Mutating a nanobody against a winged helix-turn-helix protein

The target is a winged helix-turn-helix domain-containing protein from Xanthomonadaceae.

Target sequence, possibly a single domain of the protein: MPRKHQTEKLLTALRQRPMTAAEIWRELSIARASARVYDLRAAGYDIRSQEITVRNQDGEPCRVARYSLGSAQQSLIPSHPGRGVITQ

Starting nanobody, numbered sequentially along the chain: EVQLQASGGGLVQAGGSLRLSCAASGRTFSDYDMAWFRQAPGKEREFVTAIATDGVSTSYTDSVKGRFTISRDNAKNTVYLEMNSLKPEDTAVYYCATIRYIGGYFIVDTDGLQYWGQGTQVTVSS

Here is the predicted structure of the unmutated complex.
């Protein structure tokens, strides 16, 4: 998949909700989330990173990045019922 | 689209047991990974345990391992929390919630797109 297609796919998804690298990989088929995030930032998009906690099946906590689009550029129509997610 | 109701709390002596239930309404319960969180007075809400849609992929916070067991019955749209060897520090309001399990990890950060049930009080006296 061309890098330009991956960048557009990631932007479209981030307009709907924040995503971790694992979600970007598994749901969007984008293996290098940080590289596509860099490309979006270079194109002028306000992509924010928040460190969040996830847990594996052994109960071990891990801190991972969750990427989000700044609220001025995010869709106000959530993909999840009820409301959109706005994270810093 | 999903409404959650936690129940089964109560007052119990230290060392005792309780079983919490989280009943879900809606046709999509089997699509949701589920978790229990708890909030003690004056503390922030914390992760307790989670179970994926497959009913076998689970995670437990260290303080409850070996004492608490999460399970689910998708036919009954219900998640259970079996709590044994209860301690006074387990005293809290317990909440069930939807979460995500992806890439081998439960996303337990509570910001965002989660459906929350009303809580049930668990009080463990010494």
């Amino acid at each position: 998949m061309p890098r330009k297609h991956q960048t557009e796919k990631l932007l479209t998804a981030l307009r709907q909700r924040p995503m971790t690298a694992a979600e970007i990989w598994r749901e969007l088929s984008i293996a290098r989330a940080s590289a596509r995030v860099y490309d979006l930032r270079a194109a002028g998009y306000d992509i924010r990173s928040q460190e969040i906690t996830v847990r594996n099946q052994d109960g071990e906590p891990c801190r991972v990045a969750r990427y989000s689009l700044g609220s001025a550029q995010q869709s106000l129509i959530p993909s999840h019922p009820g409301r959109g997610v706005i994270t810093q | 689209e999903v409404q959650l109701q936690a129940s089964g709390g109560g007052l119990v002596q230290a060392g005792g047991s309780l079983r919490l239930s989280c009943a879900a309404s809606g046709r999509t319960f089997s699509d949701y990974d589920m978790a229990w969180f708890r909030q003690a007075p004056g503390k922030e809400r914390e992760f307790v345990t989670a179970i994926a849609t497959d009913g076998v992929s689970t995670s437990y916070t260290d303080s409850v391992k070996g004492r608490f067991t999460i399970s689910r019955d998708n036919a009954k749209n219900t998640v259970y929390l079996e709590m044994n060897s209860l301690k006074p520090e387990d005293t809290a309001v317990y909440y069930c919630a939807t979460i995500r399990y992806i890439g081998g990890y439960f996303i337990v950060d509570t910001d965002g797109l989660q459906y929350w049930g009303q809580g049930t009080q668990v009080t463990v006296s010494s």

All structures and binding effects here are computed predictions, and experiments might show something different.

The first candidate carries Tyr105Asn in the nanobody's CDR3, and is predicted to impair binding. The tyrosine lies against target Val54, Arg55 and Asn56, whereas the asparagine keeps only the contact with Val54. The smaller side chain probably gives up surface coverage without gaining a polar partner in this setting. The starting design remains the parent sequence, against which candidates are compared.

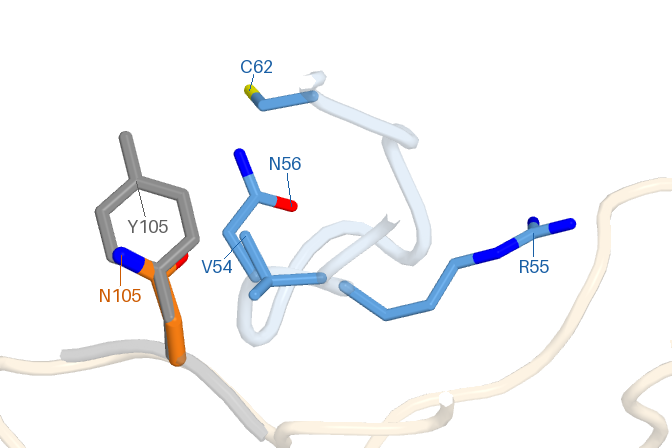
Tyr105Asn near target Val54, Arg55 and Asn56, with the old side chain in gray, the new one in orange and target residues in blue. In every panel, a dashed line is a polar contact in that particular model; a bond that most other predictions lack is treated as absent in the text.

Arg100Ala and Tyr115Trp come together in CDR3, and the predicted effect is strongly negative. No reliable bound structure emerges. In the parent, Arg100 forms salt bridges with Glu23 and Glu27 on a target helix, although it also sits near the like charge of target Arg17. Tyr115 has no stable contact with the target. Alanine cannot pair with the glutamates, which is a plausible cause, but the tryptophan may contribute as well.

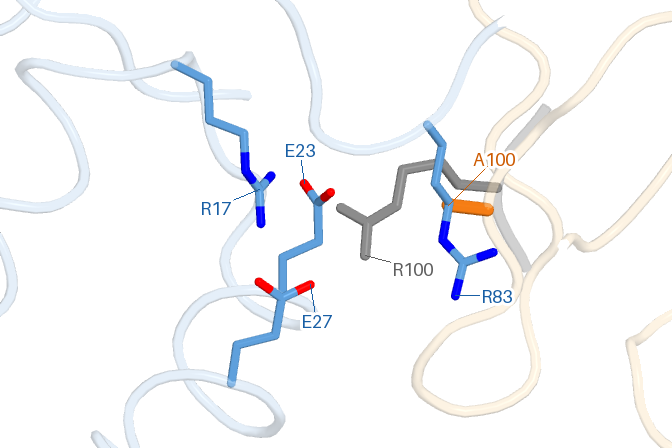
Arg100Ala with target Arg17, Glu23 and Glu27.

The CDR3 combination Tyr101Leu, Phe106Asp and Gly112Ser is predicted to impair binding severely, and leaves the nanobody's placement uncertain. Tyr101 normally rests against target Gln57 and hydrogen bonds to it, which a leucine side chain cannot do. Phe106 makes a main-chain hydrogen bond with target Arg55, and Gly112 has no consistent partner. Aspartate could in principle keep that main-chain bond, but it replaces a large nonpolar ring with a charge. The three effects cannot be separated.

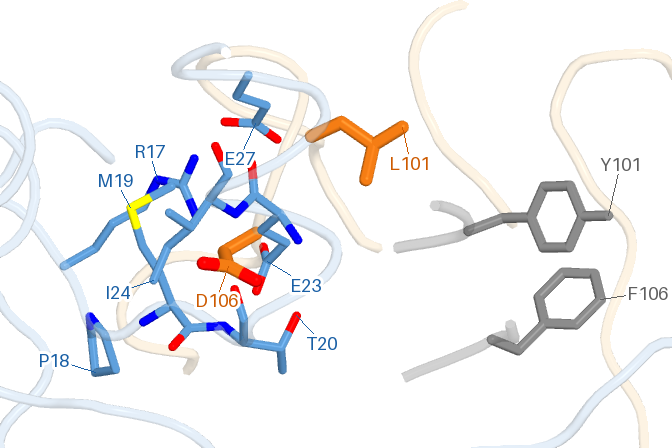
Phe106Asp and Tyr101Leu superimposed on the parent pose, with target residues including Arg17, Thr20, Glu23 and Glu27.

Ile102Val, alone in CDR3, leaves predicted binding essentially unchanged. Isoleucine contacts Glu23, Arg26 and Glu27 of the target helix, and the shorter valine contacts Ala22, Glu23 and Arg26. The nanobody shifts, so that its Tyr105 loses contact with target Arg55 and its Val108 side chain moves off target Thr53. The rearrangement appears to be an even trade, and the mutation is not carried forward from this candidate.

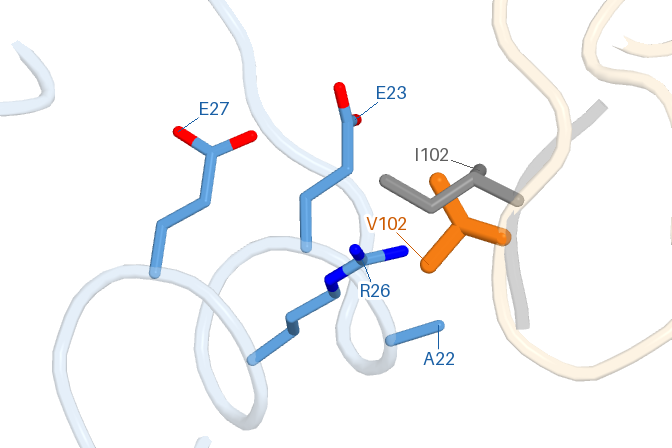
Ile102Val with target Ala22, Glu23, Arg26 and Glu27.

With Ser57Asn in CDR2 and Gly104Arg in CDR3, the predicted effect is large and negative. The complex no longer has a well-defined arrangement. Both original residues sit at the margin of the interface, Ser57 grazing target Gln57 and Gly104 grazing target Arg55, Asn56 and Gln57. Such light contacts explain little. Arginine may crowd this spot or disturb a turn that needs glycine, but neither mutation is tested alone.

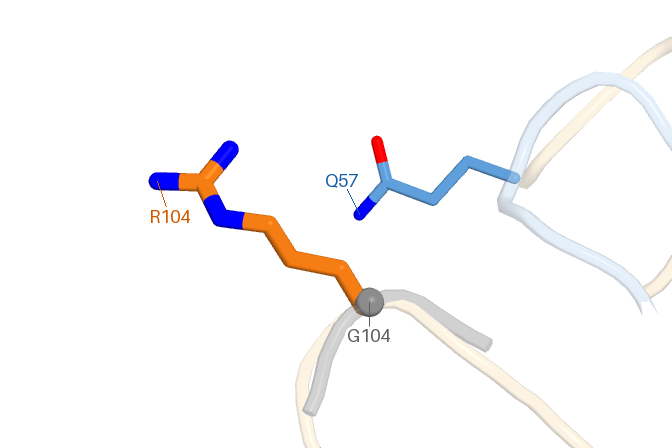
Gly104Arg with target Gln57.

Phe106Tyr, Asp111Phe and Tyr115Gly, all in CDR3, are together predicted to impair binding sharply. Their bound geometry cannot be determined with confidence. Phe106, the main-chain partner of target Arg55, gains only a hydroxyl. Asp111, lightly in contact with target Gln50 and Arg66, becomes bulky and nonpolar, and position 115, with no stable target contact, loses its ring. The old contacts single out none of these, and a change in the shape of the loop is one possibility.

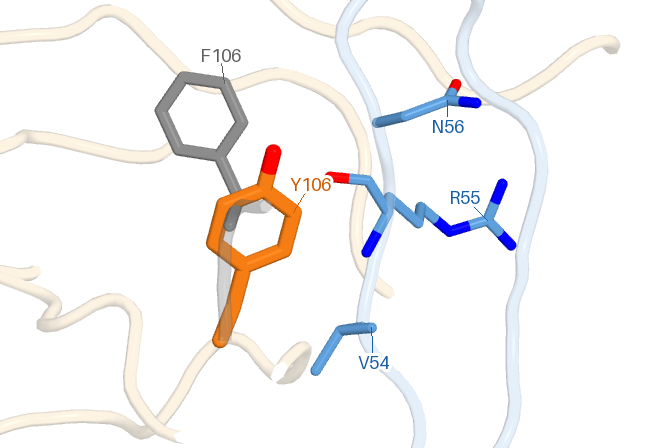
Phe106Tyr superimposed on the parent pose, with target Val54, Arg55 and Asn56.

Another candidate joins Thr58Gly and Ser59Thr in CDR2 with Val108His in CDR3. Its predicted effect is strongly negative, with no dependable model of the complex. In the parent, Thr58 only brushes target Gln57, while Ser59 hydrogen bonds to the backbone of target Asn56. Val108 pairs its main chain with target Thr53 and sets its side chain against Thr53 and Arg55. Histidine may fit poorly along this strand, though the CDR2 mutations could equally be responsible.

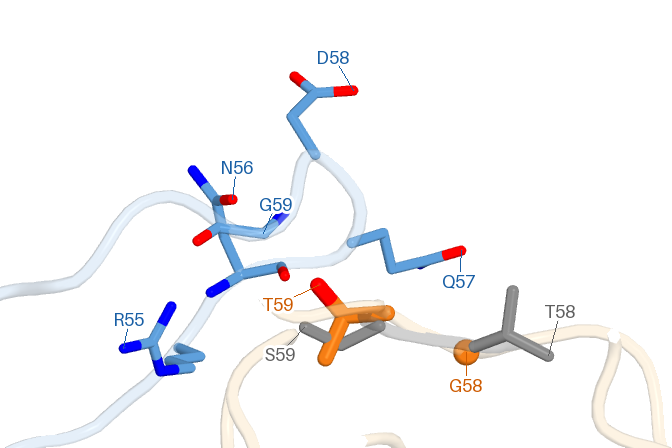
Ser59Thr and Thr58Gly superimposed on the parent pose, with the target segment from Arg55 to Gly59.

Ser59Asn by itself is predicted to impair binding greatly. The nanobody no longer settles convincingly on the target, and this time the effect belongs to one CDR2 position. Asparagine can also form hydrogen bonds, but its amide sits farther from the main chain than the serine hydroxyl does. The bond to the backbone of target Asn56 therefore seems to need a particular geometry, beyond simple polarity.

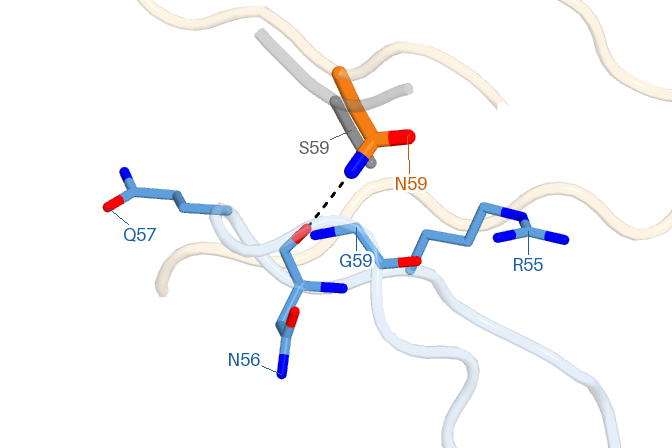
Ser59Asn with target Arg55, Asn56, Gln57 and Gly59.

For Asp111Ser in CDR3, the predicted effect is neutral. The aspartate makes only glancing contact with target Gln50 and Arg66, whereas the serine hydrogen bonds to Arg66. The new bond may simply offset the loss of a negative charge near that arginine. The parent sequence stays as it is.

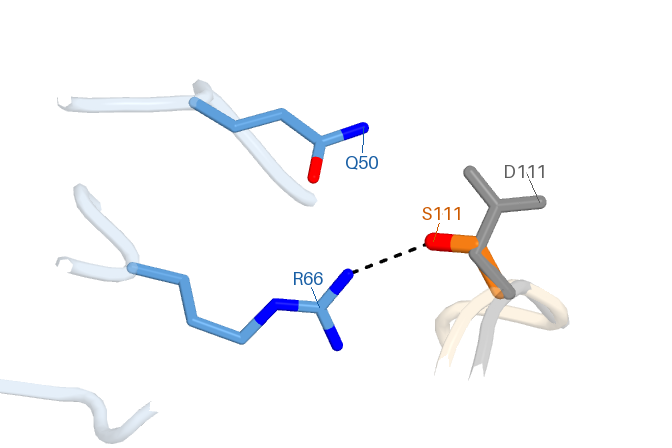
Asp111Ser with target Gln50 and Arg66.

Pairing Ile102Leu with Tyr115Leu in CDR3 is predicted to impair binding substantially, and yields no trustworthy bound structure. Ile102 sits against target Glu23, Arg26 and Glu27. Leucine has the same size but branches farther from the backbone, so it may suit the helix surface less well than isoleucine or valine. Tyr115 has no lasting target contact here, but its replacement could matter through the nanobody's own structure.

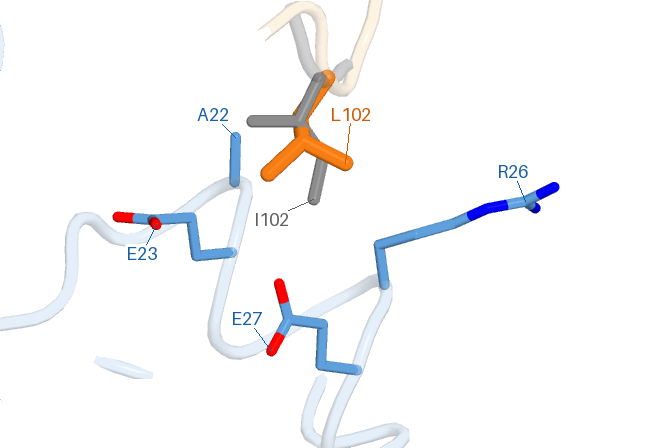
Ile102Leu with target Ala22, Glu23, Arg26 and Glu27.

Ile102Val, Tyr105Asn and Val108Thr are combined in CDR3, and the predicted effect is positive. Val102 again trades target Glu27 for Ala22 while keeping Glu23 and Arg26. Asn105 now contacts target Val54 and Arg55 and hydrogen bonds to the backbone of Asn56. Thr108 keeps the main-chain pairing with target Thr53 and the contact with Arg55, and exchanges valine's nonpolar contact with Thr53 for another hydrogen bond to its backbone. Threonine has nearly the shape of valine, so it can offer a hydroxyl without added bulk.

Individually, Ile102Val is neutral and Tyr105Asn unfavorable in the predictions. The gain may come from Thr108, which is never tested alone, or from the three residues fitting together. All three are carried forward in the new parent sequence.

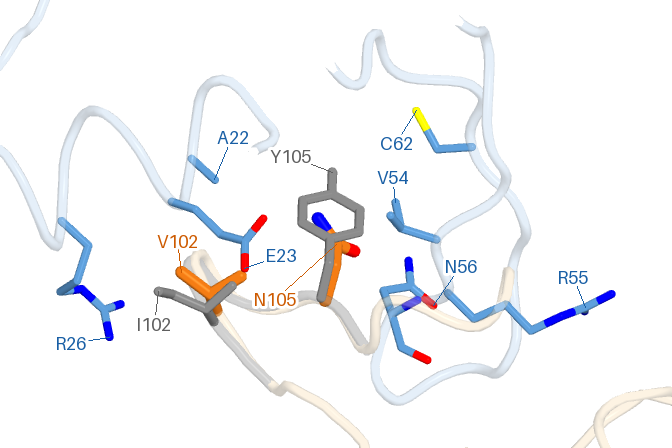
Tyr105Asn and Ile102Val with target Ala22, Glu23, Arg26, Val54, Arg55 and Asn56.

On this parent, the CDR3 pair Phe106Met and Tyr115Phe has a strongly negative predicted effect. The binding mode becomes uncertain. Phe106 still makes its main-chain bond with target Arg55, and Tyr115 now touches target Val85. Both replacements could in principle preserve these contacts, so the contacts do not explain the result. The ring at 106 or the hydroxyl at 115 may help hold the loop in shape.

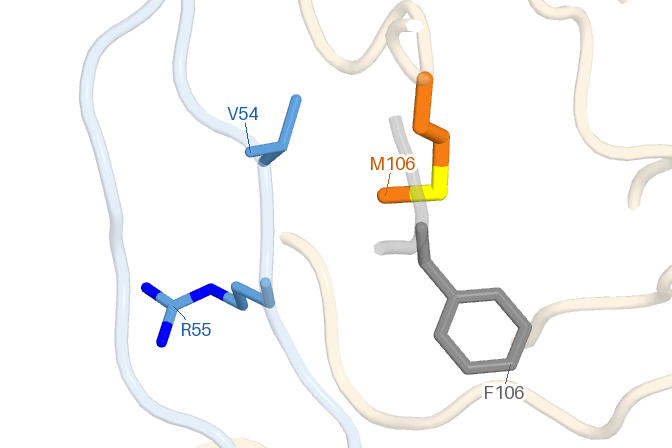
Phe106Met superimposed on the parent pose, with target Val54 and Arg55.

Asp111Ser with Leu113Ile, both in CDR3, is predicted to improve binding. Serine again turns a marginal contact with target Arg66 into a hydrogen bond. Leu113 lies against target Arg17, while the isoleucine has no persistent target contact, and elsewhere the nanobody's Tyr101 gains close contact with target Gln57. Since Asp111Ser alone is neutral on the starting design, the benefit could reflect Ile113, the changed background or their combination. Both mutations enter the parent sequence.

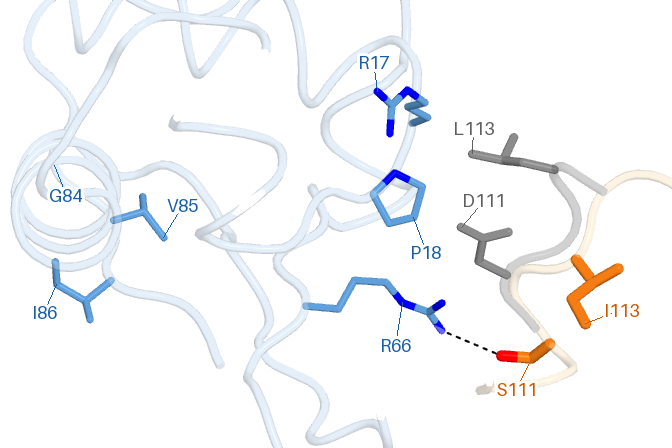
Asp111Ser and Leu113Ile with target residues including Arg17, Arg66 and Val85.

The single CDR3 mutation Gly112Val is predicted to improve binding. Glycine scarcely reaches target Arg66, whereas valine lies against both Ile52 and Arg66. Nearby, the nanobody's Asp109 switches its salt bridge from target Arg66 to Arg63, and gains side-chain contact with Thr53 and a further hydrogen bond to its backbone. In exchange, binder Ser111 loses its bond to target Arg66 and binder Ile107 leaves target Glu23. Valine probably helps by covering nonpolar surface that glycine leaves open, and may also stiffen the loop. This candidate becomes the parent sequence.

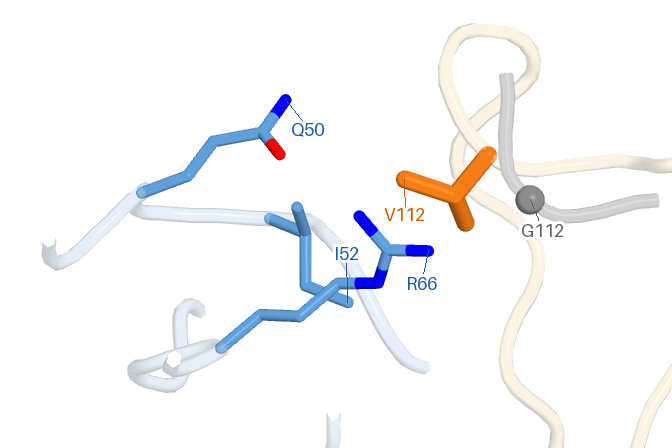
Gly112Val with target Gln50, Ile52 and Arg66.

For Ser59Ile in CDR2 together with Asn105Leu and Val112Pro in CDR3, the predicted effect is negative. The nanobody shifts on the target. Ile59 touches target Arg55, Gln57 and Gly59, and Leu105 touches Val54 and Asn56, but neither retains its predecessor's hydrogen bond to the Asn56 backbone. Pro112 keeps target Arg66 and loses Ile52. A larger residue can evidently be accommodated at 59 in this combination, but the new nonpolar contacts seem not to repay the losses. The parent is retained.

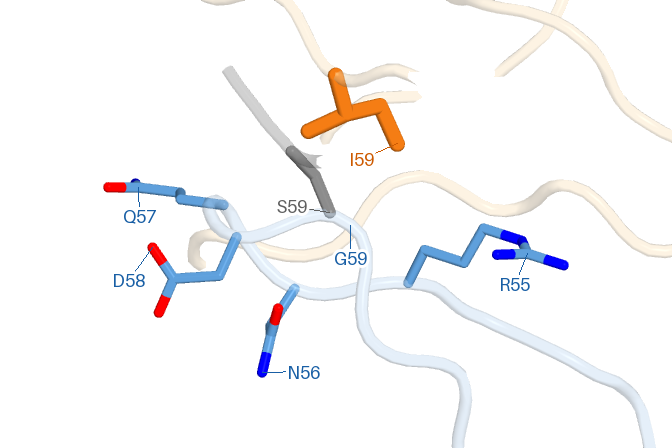
Ser59Ile with the target segment from Arg55 to Gly59.

Val102Asp with Val112Ala, both in CDR3, is predicted to impair binding. Asp102 keeps only target Ala22, losing Glu23 and Arg26, perhaps because its carboxylate is unwelcome beside Glu23. Ala112 loses target Ile52 and hardly reaches Arg66, much like the original glycine. Binder Ile107 regains contact with target Glu23, apparently too little to compensate. Either mutation may account for the decline, and neither is kept.

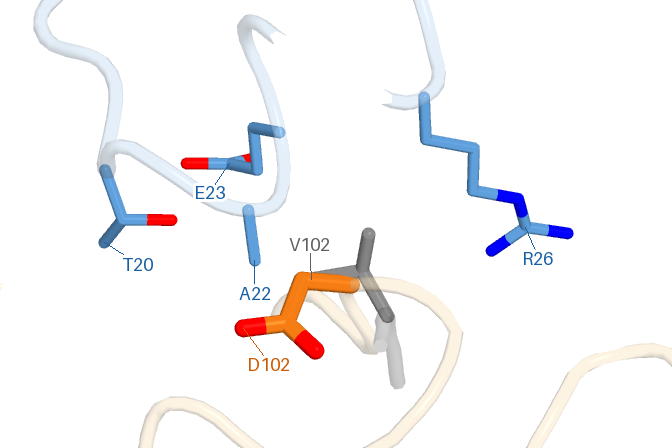
Val102Asp with target Thr20, Ala22, Glu23 and Arg26.

The best design overall carries Ile102Val, Tyr105Asn, Val108Thr, Asp111Ser, Gly112Val and Leu113Ile. It is predicted to bind far better than the starting nanobody, and its interface is modelled with confidence.

Final sequence: EVQLQASGGGLVQAGGSLRLSCAASGRTFSDYDMAWFRQAPGKEREFVTAIATDGVSTSYTDSVKGRFTISRDNAKNTVYLEMNSLKPEDTAVYYCATIRYVGGNFITDTSVIQYWGQGTQVTVSS

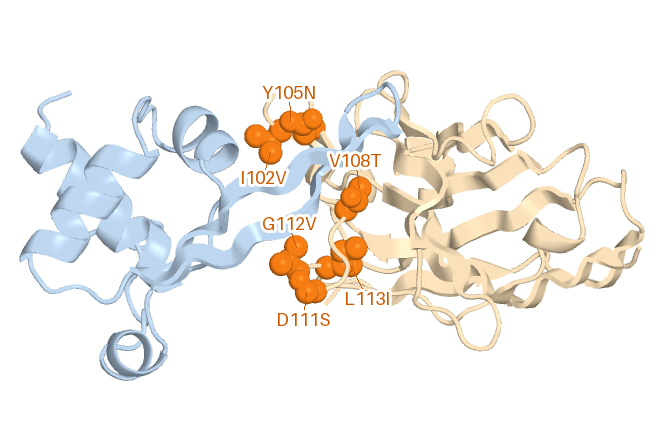
The whole final complex, with the target in pale blue, the nanobody in pale orange and side chains that differ from the start as orange spheres.

The predictions favor a binder whose CDR3 runs along the target strand from Ile52 to Asn56. Binder Phe106 pairs its main chain with target Arg55, and binder Thr108 and Asp109 do so with target Thr53, while Ile107 covers target Val54. Compact polar side chains suit the exposed backbone: binder Ser59 bonds to target Asn56, as does Asn105 when accompanied by Val102 and Thr108. Around this strand, binder Phe47 rests on target Arg55, Tyr101 bonds to target Gln57, and Lys65 to the backbone of target Asp58.

On the target helix, the predictions favor a positive charge at binder position 100 for Glu23 and Glu27, and a beta-branched nonpolar residue at 102. On the strands, they favor Asp109 opposite target Arg63, Ser111 bonding to target Gln50, and valine at 112 covering target Ile52 and Arg66. That valine is the only predicted gain traced to a single mutation.

The clearest substitutions to avoid are asparagine at binder position 59, and asparagine at 105 without its accompanying mutations. The predictions also argue against a charge at 102, shrinking 112, and replacing Arg100, Tyr101, Gly104, Phe106 or Tyr115, although that evidence comes from candidates with several mutations at once.